Interviewer: One loop lysine on the target is met by both antibody chains at once. The target is a glycine N-acyltransferase-like protein from Haliotis, possibly a single domain of it.

Its sequence: MFLIPLRPIPEGFKMTGLKPEQAAVVNSLWKYNDDKHSEIYIQDIIGKLPSCCLYDADGAMVGFALNYHYGAVGMLHVLAEHRGKGYAKVIMSHLASLCLQQCDEVFVLPDEENVASIKLHEDIGFKQVPDSKRVALVVE

The starting antibody Fv: VH: QVQLVESGAEVKKPGSSVKVSCKASGGSLNKYIVSWVRQAPGRGLEWMGRFDVQFEIGNYAQNFPGRVTITADKSTSTVYMELRSLTSDDTAVYYCARQIYYTIPAVWGQGTMVTVSS VL: AIRMTQSPSTLSASVGDRVTITCRASQTIKNELAWYQQKPGKAPKLLIYDASTLQSGVPSRFSGSGSGTEFTLTISSLQPDDFATYYCQQTYDSNQFTFGQGTRLEIK

Predicted complex (target, then binder):
């Protein structure tokens, strides 16, 4: 049995689930959005599947991540002014832990050229799946 | 201690509009969500809507259909609430409140009395 | 819309008393409930959020508990400054926030 090590939430910060009403914000920051259709999709998955949103000590948004309908975690985003402080790892480790309460494994599908994303997920305990057609990382 | 400062009291005739402003006494509202809540004399609190200043997204209570617009001017860090087609039932104190997290109005303005009379 | 019902509507108490105000939601709101204090002519002041988390600067004599549909605000030893009207608010449905009708706490 292997448990993902949670990265601690910084003092004064708060992690919550996303609300469906936040789908517009998530959509506006998602590089694959097609405007209205992707927002409806995002609203639906927020309503049905685990998500994490991190807020700073003053209650302002820092970043978030969601679970896709097909079981991968993704749409990881840290707002530009908050980058480089380890918050992506905090968000993703907490989301993966939530998902492992419901599933035997959690995976992510980064683009193969996205070395930073691959390393980020490895640093929090994801392991690359050998011999797959596309880059996939899994944690159990 | 941060406070929100609202514009002064207003007296309006039925059928007109009112626009109330809200600004932080220190700092900026530009990264936050601002809600508007009203309270008629001797009555309880009624949520009107919110505006996410950072992403410029508004959401409005169903009991004010088409009557409320919340906007912001990021250059002055000021949030505005406009209520249209006023009736005497709109006589109330109007509060702005900066939310913490997505859901919790935490830092309130002093309130703006709007009186609607013929 | 989620209806929030407070009881009692009015409560008379003396300095030093322990008082409890209840708030009932028409459906589960998990722990997503806030409590406010309002004095005449003043804005509401946030006391508690997430049912039991005390807002910074709020005296420790205030506490909150509950989850699901039933919630309580407790003042362990009433002070003169605590005579006010108290409101609960559900923060669960962010498309339509709703408040309880209020509980007026009066000096006996």
């Amino acid at each position: 049995m292997f448990l993902i090590p949670l990265r601690p939430i910084p003092e004064g910060f708060k992690m919550t689930g996303l609300k469906p009403e936040q789908a517009a914000v998530v959509n506006s920051l998602w590089k694959y959005n097609d405007d209205k259709h992707s927002e409806i999709y995002i609203q639906d998955i927020i309503g049905k599947l685990p998500s994490c949103c991190l807020y700073d000590a003053d209650g302002a948004m820092v970043g978030f991540a969601l679970n896709y309908h097909y079981g991968a975690v993704g749409m990881l985003h840290v707002l530009a002014e908050h980058r480089g402080k380890g918050y992506a790892k905090v968000i993703m480790s907490h989301l993966a832990s939530l998902c492992l309460q419901q599933c035997d494994e959690v995976f992510v599908l980064p683009d193969e050229e996205n070395v930073a994303s691959i390393k980020l997920h490895e640093d929090i305990g994801f392991k690359q799946v050998p011999d797959s057609k596309r880059v996939a990382l899994v944690v159990e | 201690q941060v406070q929100l400062v609202e514009s002064g009291a207003e007296v309006k005739k039925p059928g007109s509009s009112v626009k109330v402003s809200c600004k932080a006494s220190g700092g900026s509202l530009n990264k936050y969500i601002v809600s508007w809540v009203r309270q008629a004399p001797g009555r309880g609190l009624e949520w009107m809507g919110r505006f996410d200043v950072q992403f410029e997204i508004g959401n409005y209570a169903q009991n004010f259909p088409g009557r409320v617009t919340i906007t912001a001017d990021k250059s002055t860090s000021t949030v505005y609430m406009e209520l249209r087609s006023l009736t005497s039932d709109d006589t109330a104190v109007y509060y702005c409140a900066r939310q913490i997290y997505y859901t919790i109005p935490a830092v309130w303005g002093q309130g703006t009395m709007v009186t609607v009379s013929s | 819309a989620i209806r929030m019902t407070q009881s009692p509507s009015t409560l008379s108490a003396s300095v030093g008393d322990r008082v409890t105000i209840t708030c009932r939601a028409s459906q589960t709101i998990k722990n997503e409930l806030a409590w406010y204090q309002q004095k005449p002519g003043k804005a509401p002041k946030l006391l508690i959020y997430d049912a039991s988390t005390l807002q910074s600067g709020v005296p420790s004599r205030f506490s909150g508990s509950g989850s699901g549909t039933e919630f309580t605000l407790t003042i362990s030893s009433l002070q003169p400054d605590d005579f006010a009207t108290y409101y609960c608010q559900q923060t669960y449905d962010s498309n339509q926030f709703t408040f309880g009708q209020g509980t007026r706490l009066e000096i006996k």

What surrounds that lysine?

Designer: Target Lys19 lies between a strand patch, at Lys14 and Tyr55, and a helix running through Glu21, Val25 and Leu29. An acidic loop carries Asp56, Asp58 and Gly59. I call the heavy chain HC and the light chain LC, numbering each sequentially. All structures and outcomes here are computed predictions, and none has been measured.

Interviewer: The first trial is HC Y101F + HC Y102F, in CDR-H3. What do those tyrosines touch?

Designer: HC Tyr101 rests against target Lys14, Tyr55 and Gly59, with a backbone hydrogen bond to Gly59. HC Tyr102 lies along target Lys19, Glu21 and Gln22. The pair ranks higher and becomes the reference, our running best. Both phenylalanines keep those contacts, and HC Phe102 adds target Tyr55. Rings without hydroxyls may be easier to bury here, though the credit is shared.

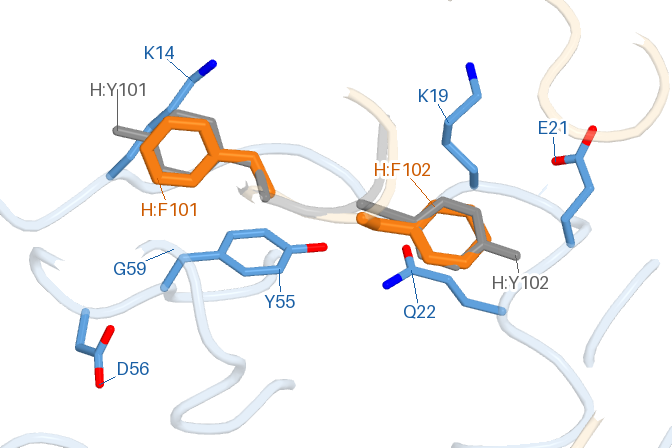
HC Y101F + HC Y102F near target Lys14, Lys19 and Tyr55, with old side chains gray, new ones orange and target residues blue. In every panel, a dashed line is a polar contact in that particular model; the description keeps to bonds found in a majority of the models.

Interviewer: What about HC R50L + HC F102L?

Designer: HC Arg50, in CDR-H2, only grazes target Glu21, which HC Phe102 also contacts. This design is inferior by the score. Neither leucine holds Glu21. Losing the broad ring or the positive charge beside that acid could be responsible.

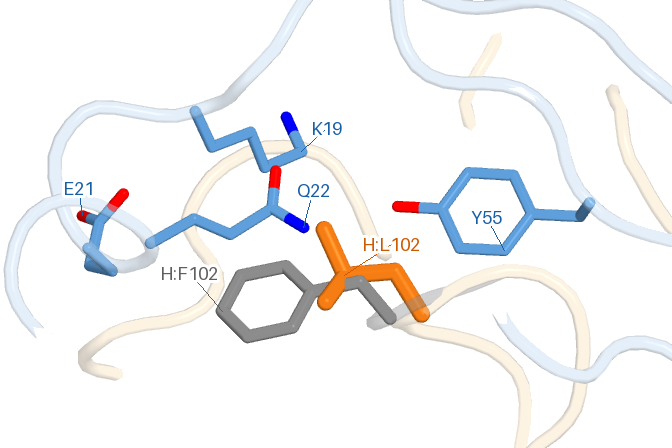
HC F102L with target Lys19, Glu21, Gln22 and Tyr55.

Interviewer: And HC K31N, in CDR-H1?

Designer: HC Lys31 leans on target Ala60. The mutation is predicted to diminish binding. Asparagine only brushes target Ala60 and Glu81, although HC Gln54 gains a hydrogen bond to Glu81. A long, positive side chain probably suits this acidic neighborhood better.

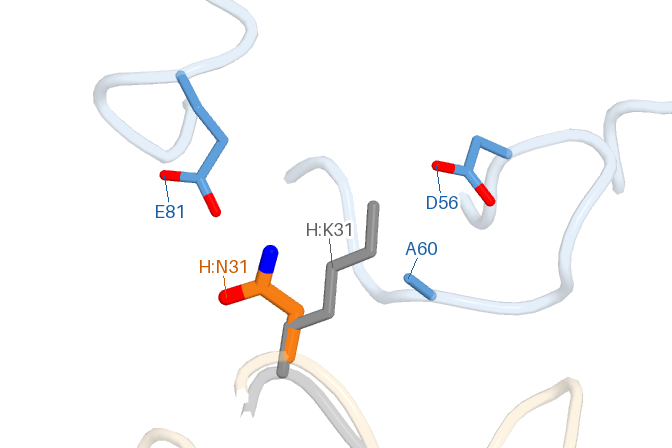
HC K31N with target Asp56, Ala60 and Glu81.

Interviewer: How does LC D50L fare?

Designer: LC Asp50, in CDR-L2, forms a salt bridge with target Lys14. The mutant ranks far lower. Leucine finds no stable contact, and HC Phe102 slips off target Tyr55. The likely cost is leaving a charged lysine with a hydrocarbon neighbor in place of its partner.

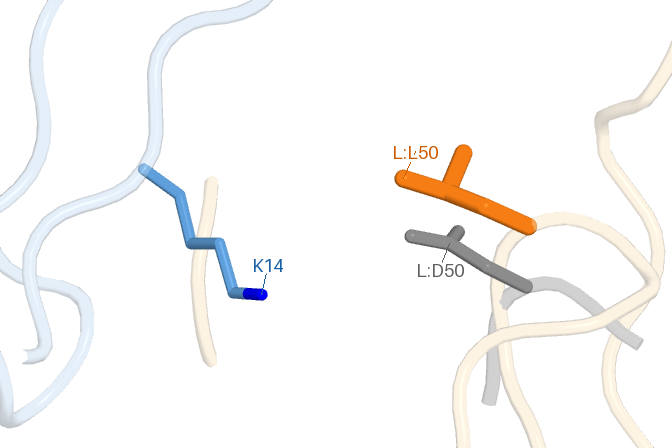
LC D50L with target Lys14.

Interviewer: What happens with HC P105I?

Designer: HC Pro105 sits in CDR-H3 without any lasting target contact. The change is predicted to boost binding, and it joins the reference. Isoleucine stays off the target too, but HC Phe55 picks up target Met61, and LC Ser94 gains a backbone hydrogen bond with target Glu21. Replacing the rigid proline may let the loop settle differently, an indirect effect.

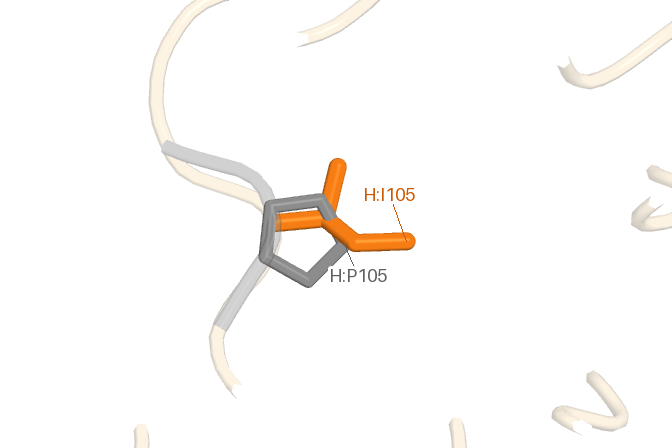
HC P105I, with no target residue near enough to draw.

Interviewer: Take HC F55L + LC D50E.

Designer: HC Phe55, in CDR-H2, covers target Val25, Leu29, Met61 and Leu79, while LC Asp50 pairs with target Lys14. Together the mutations rank lower. Glutamate keeps the salt bridge, but leucine loses Met61 and Leu79. I suspect poorer coverage of that hydrophobic patch, although the longer acid may also contribute.

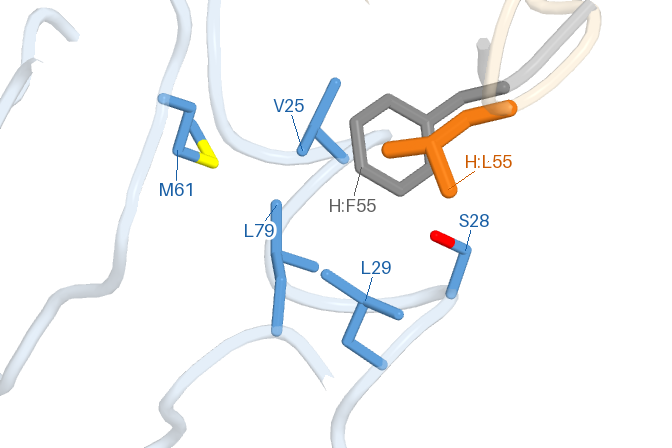
HC F55L with target Val25, Leu29, Met61 and Leu79.

Interviewer: What does LC Y92S do?

Designer: LC Tyr92, in CDR-L3, makes a backbone hydrogen bond to target Lys19. The ranking is essentially unchanged, so the reference stays. Serine makes the same bond, which suggests that the ring adds little.

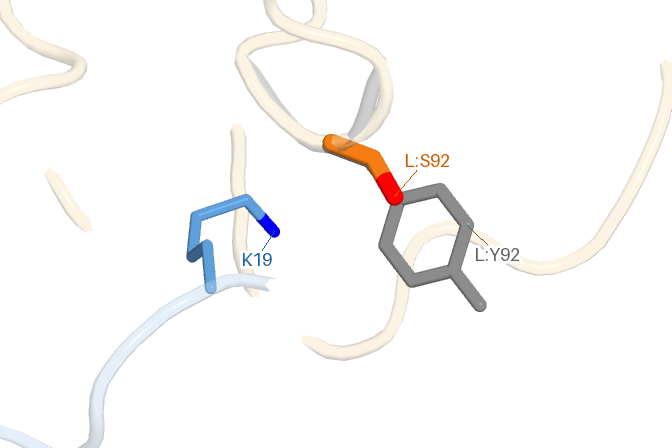
LC Y92S with target Lys19.

Interviewer: And LC E32Q, in CDR-L1?

Designer: LC Glu32 forms a salt bridge with target Lys19. By the score, the mutant is inferior. Glutamine still hydrogen-bonds to the lysine and has nearly the same shape, so the missing negative charge is the likely cause.

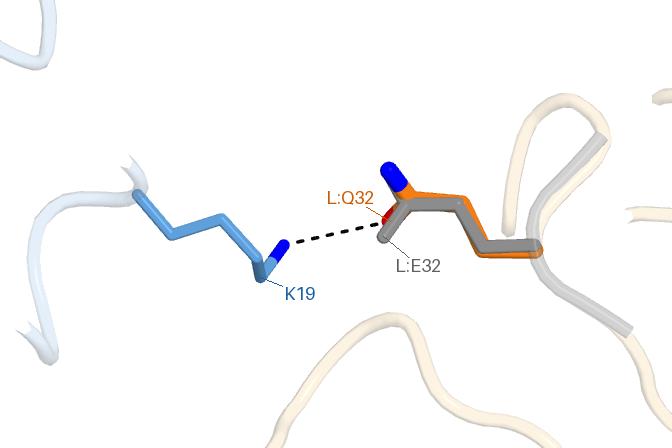
LC E32Q with target Lys19.

Interviewer: How about HC F55Y + HC F101Y?

Designer: HC Phe55 lies on the hydrophobic patch, and HC Phe101 on target Lys14, Tyr55 and Gly59. Adding the hydroxyls is predicted to diminish binding. HC Tyr101 keeps its contacts, but HC Tyr55 loses target Met61 and Leu79, and HC Phe102 loses target Tyr55. A polar tip may fit the patch poorly, though neither mutation is isolated.

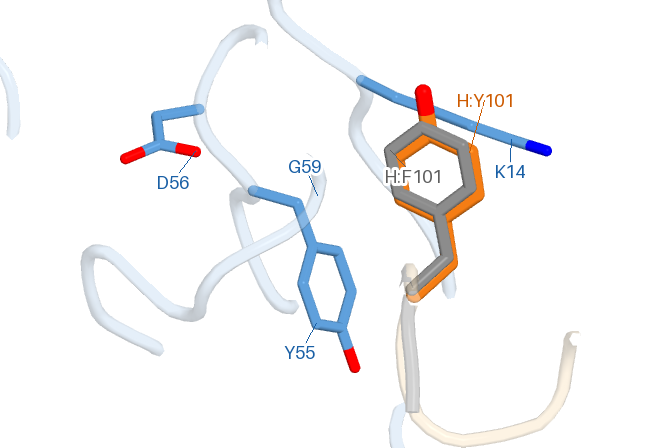
HC F101Y with target Lys14, Tyr55, Asp56 and Gly59.

Interviewer: What comes of HC I57T + HC F101L?

Designer: HC Ile57, in CDR-H2, sits against target Ala24 and Val25, and HC Phe101 holds the backbone bond to target Gly59. The combination ranks lower. Threonine merely skims Val25, and leucine loses Gly59 altogether. The bridge from LC Asp50 to target Lys14 also goes. Smaller side chains seem to loosen the fit, but I cannot apportion the loss.

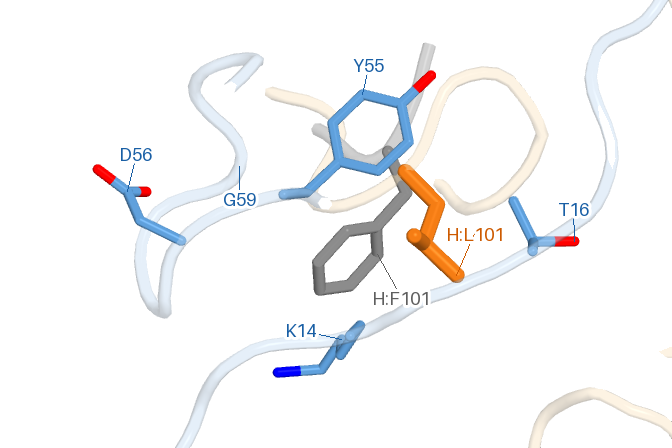
HC F101L with target Lys14, Thr16, Tyr55, Asp56 and Gly59.

Interviewer: Consider LC D50S + LC D93E.

Designer: LC Asp50 is the partner of target Lys14, and LC Asp93, in CDR-L3, sits near the like charge of target Glu21. The result is inferior by the score. Both replacements make only glancing contact. The lost salt bridge is the likelier reason, in line with leucine at LC position 50.

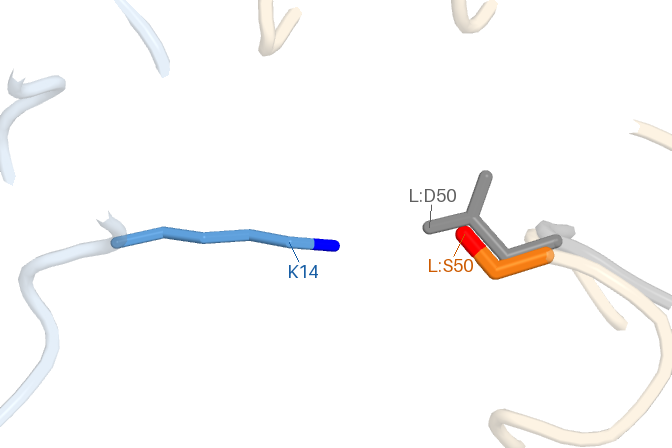
LC D50S with target Lys14.

Interviewer: And HC T103I + LC D93S?

Designer: HC Thr103, in CDR-H3, rests on target Lys19, while LC Asp93 faces target Glu21. Predicted binding holds about level, and neither mutation is kept. Isoleucine maintains the contact, and serine removes the like-charge pairing. Any relief may be small, or offset by losses such as the reference's salt bridge between HC Lys31 and target Asp56.

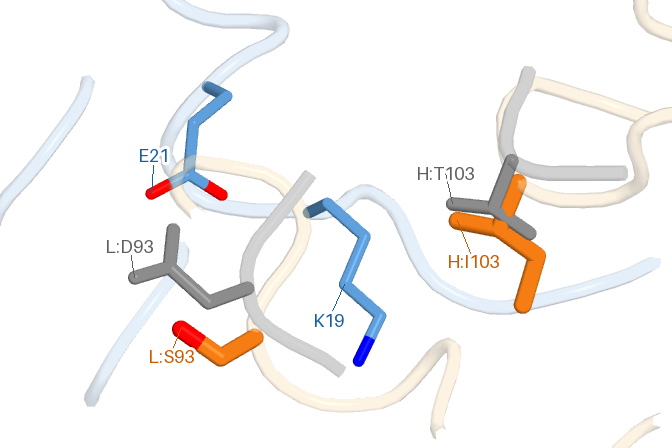
HC T103I + LC D93S with target Lys19 and Glu21.

Interviewer: Where does LC N95K land?

Designer: LC Asn95, in CDR-L3, lies against target Glu21. The mutant ranks about the same and is not carried forward. Lysine lies there too but forms no salt bridge, so a nearby opposite charge is apparently not enough.

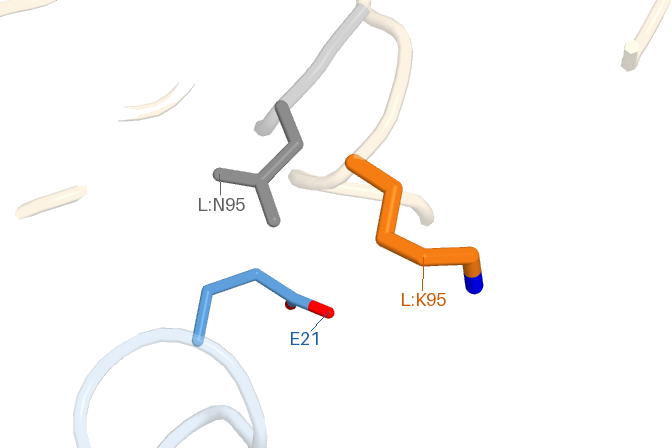
LC N95K with target Glu21.

Interviewer: What about HC Y32E + HC D52L?

Designer: HC Tyr32, in CDR-H1, contacts target Asp58 and Ala60, and HC Asp52, in CDR-H2, hardly reaches target Val25. The score shows no clear difference, so the reference stands. Glutamate lets go of the target and leucine remains marginal. HC Lys31 trades target Asp56 for Glu81, which might compensate, but the contacts don't settle it.

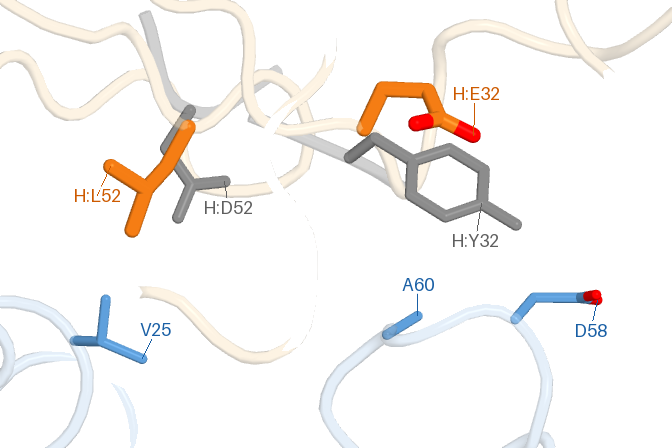
HC Y32E + HC D52L with target Val25, Asp58 and Ala60.

Interviewer: And HC Y32H + HC Q54R?

Designer: HC Tyr32 lies on target Asp58 and Ala60, and HC Gln54, in CDR-H2, hydrogen-bonds to target Glu81. This pair is superior by the score and becomes the reference. Arginine forms a salt bridge with Glu81 and lies along target Leu79. Histidine keeps Asp58, which HC Lys31 now also bridges. Better charge matching is a plausible reason, though neither mutation can claim it alone.

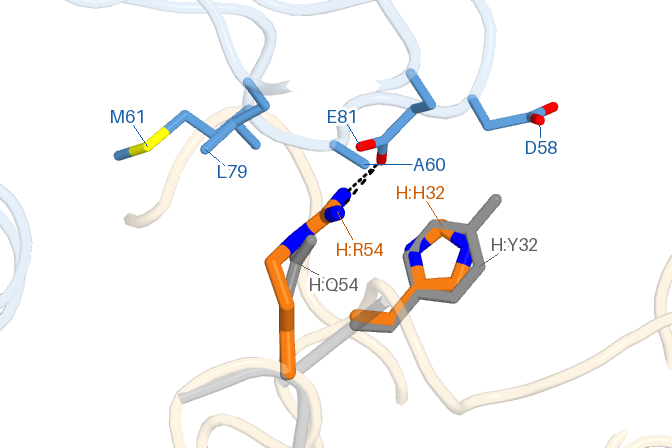
HC Y32H + HC Q54R with target Asp58, Ala60, Met61, Leu79 and Glu81.

Interviewer: Which design is best overall?

Designer: That one, carrying HC Y32H + HC Q54R + HC Y101F + HC Y102F + HC P105I with the LC unchanged. It ranks far higher than the start, and its interface is predicted with confidence.

Its sequence: VH: QVQLVESGAEVKKPGSSVKVSCKASGGSLNKHIVSWVRQAPGRGLEWMGRFDVRFEIGNYAQNFPGRVTITADKSTSTVYMELRSLTSDDTAVYYCARQIFFTIIAVWGQGTMVTVSS VL: AIRMTQSPSTLSASVGDRVTITCRASQTIKNELAWYQQKPGKAPKLLIYDASTLQSGVPSRFSGSGSGTEFTLTISSLQPDDFATYYCQQTYDSNQFTFGQGTRLEIK

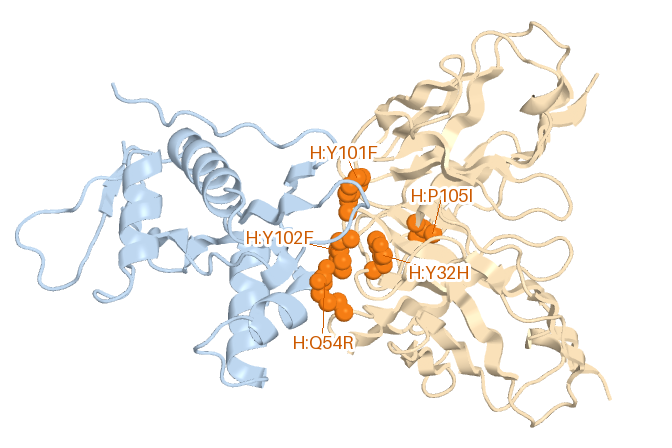
The whole final complex, with the target pale blue, the binder pale orange and side chains that differ from the start as orange spheres.

Interviewer: So what does this target want from a binder?

Designer: The predictions favor matched charges around an aromatic center. Target Lys14 and Lys19 call for acids, LC Asp50 and LC Glu32. Target Asp56, Asp58 and Glu81 suit long, positive side chains, HC Lys31 and HC Arg54, the latter seen only alongside HC His32.

Between them, the favored designs have HC Phe101 and HC Phe102 around target Tyr55, with the backbone bond to target Gly59 intact. HC Phe55 and HC Ile57 cover the hydrophobic surface around target Val25. Just off the interface, isoleucine is preferred to proline at HC position 105, while LC positions 92, 93 and 95 appear tolerant.

The predictions argue against neutralizing the charged partners, above all with a leucine facing target Lys14. They also caution against shrinking the hydrophobic side chains or adding hydroxyls to the rings, though that evidence comes from paired mutations.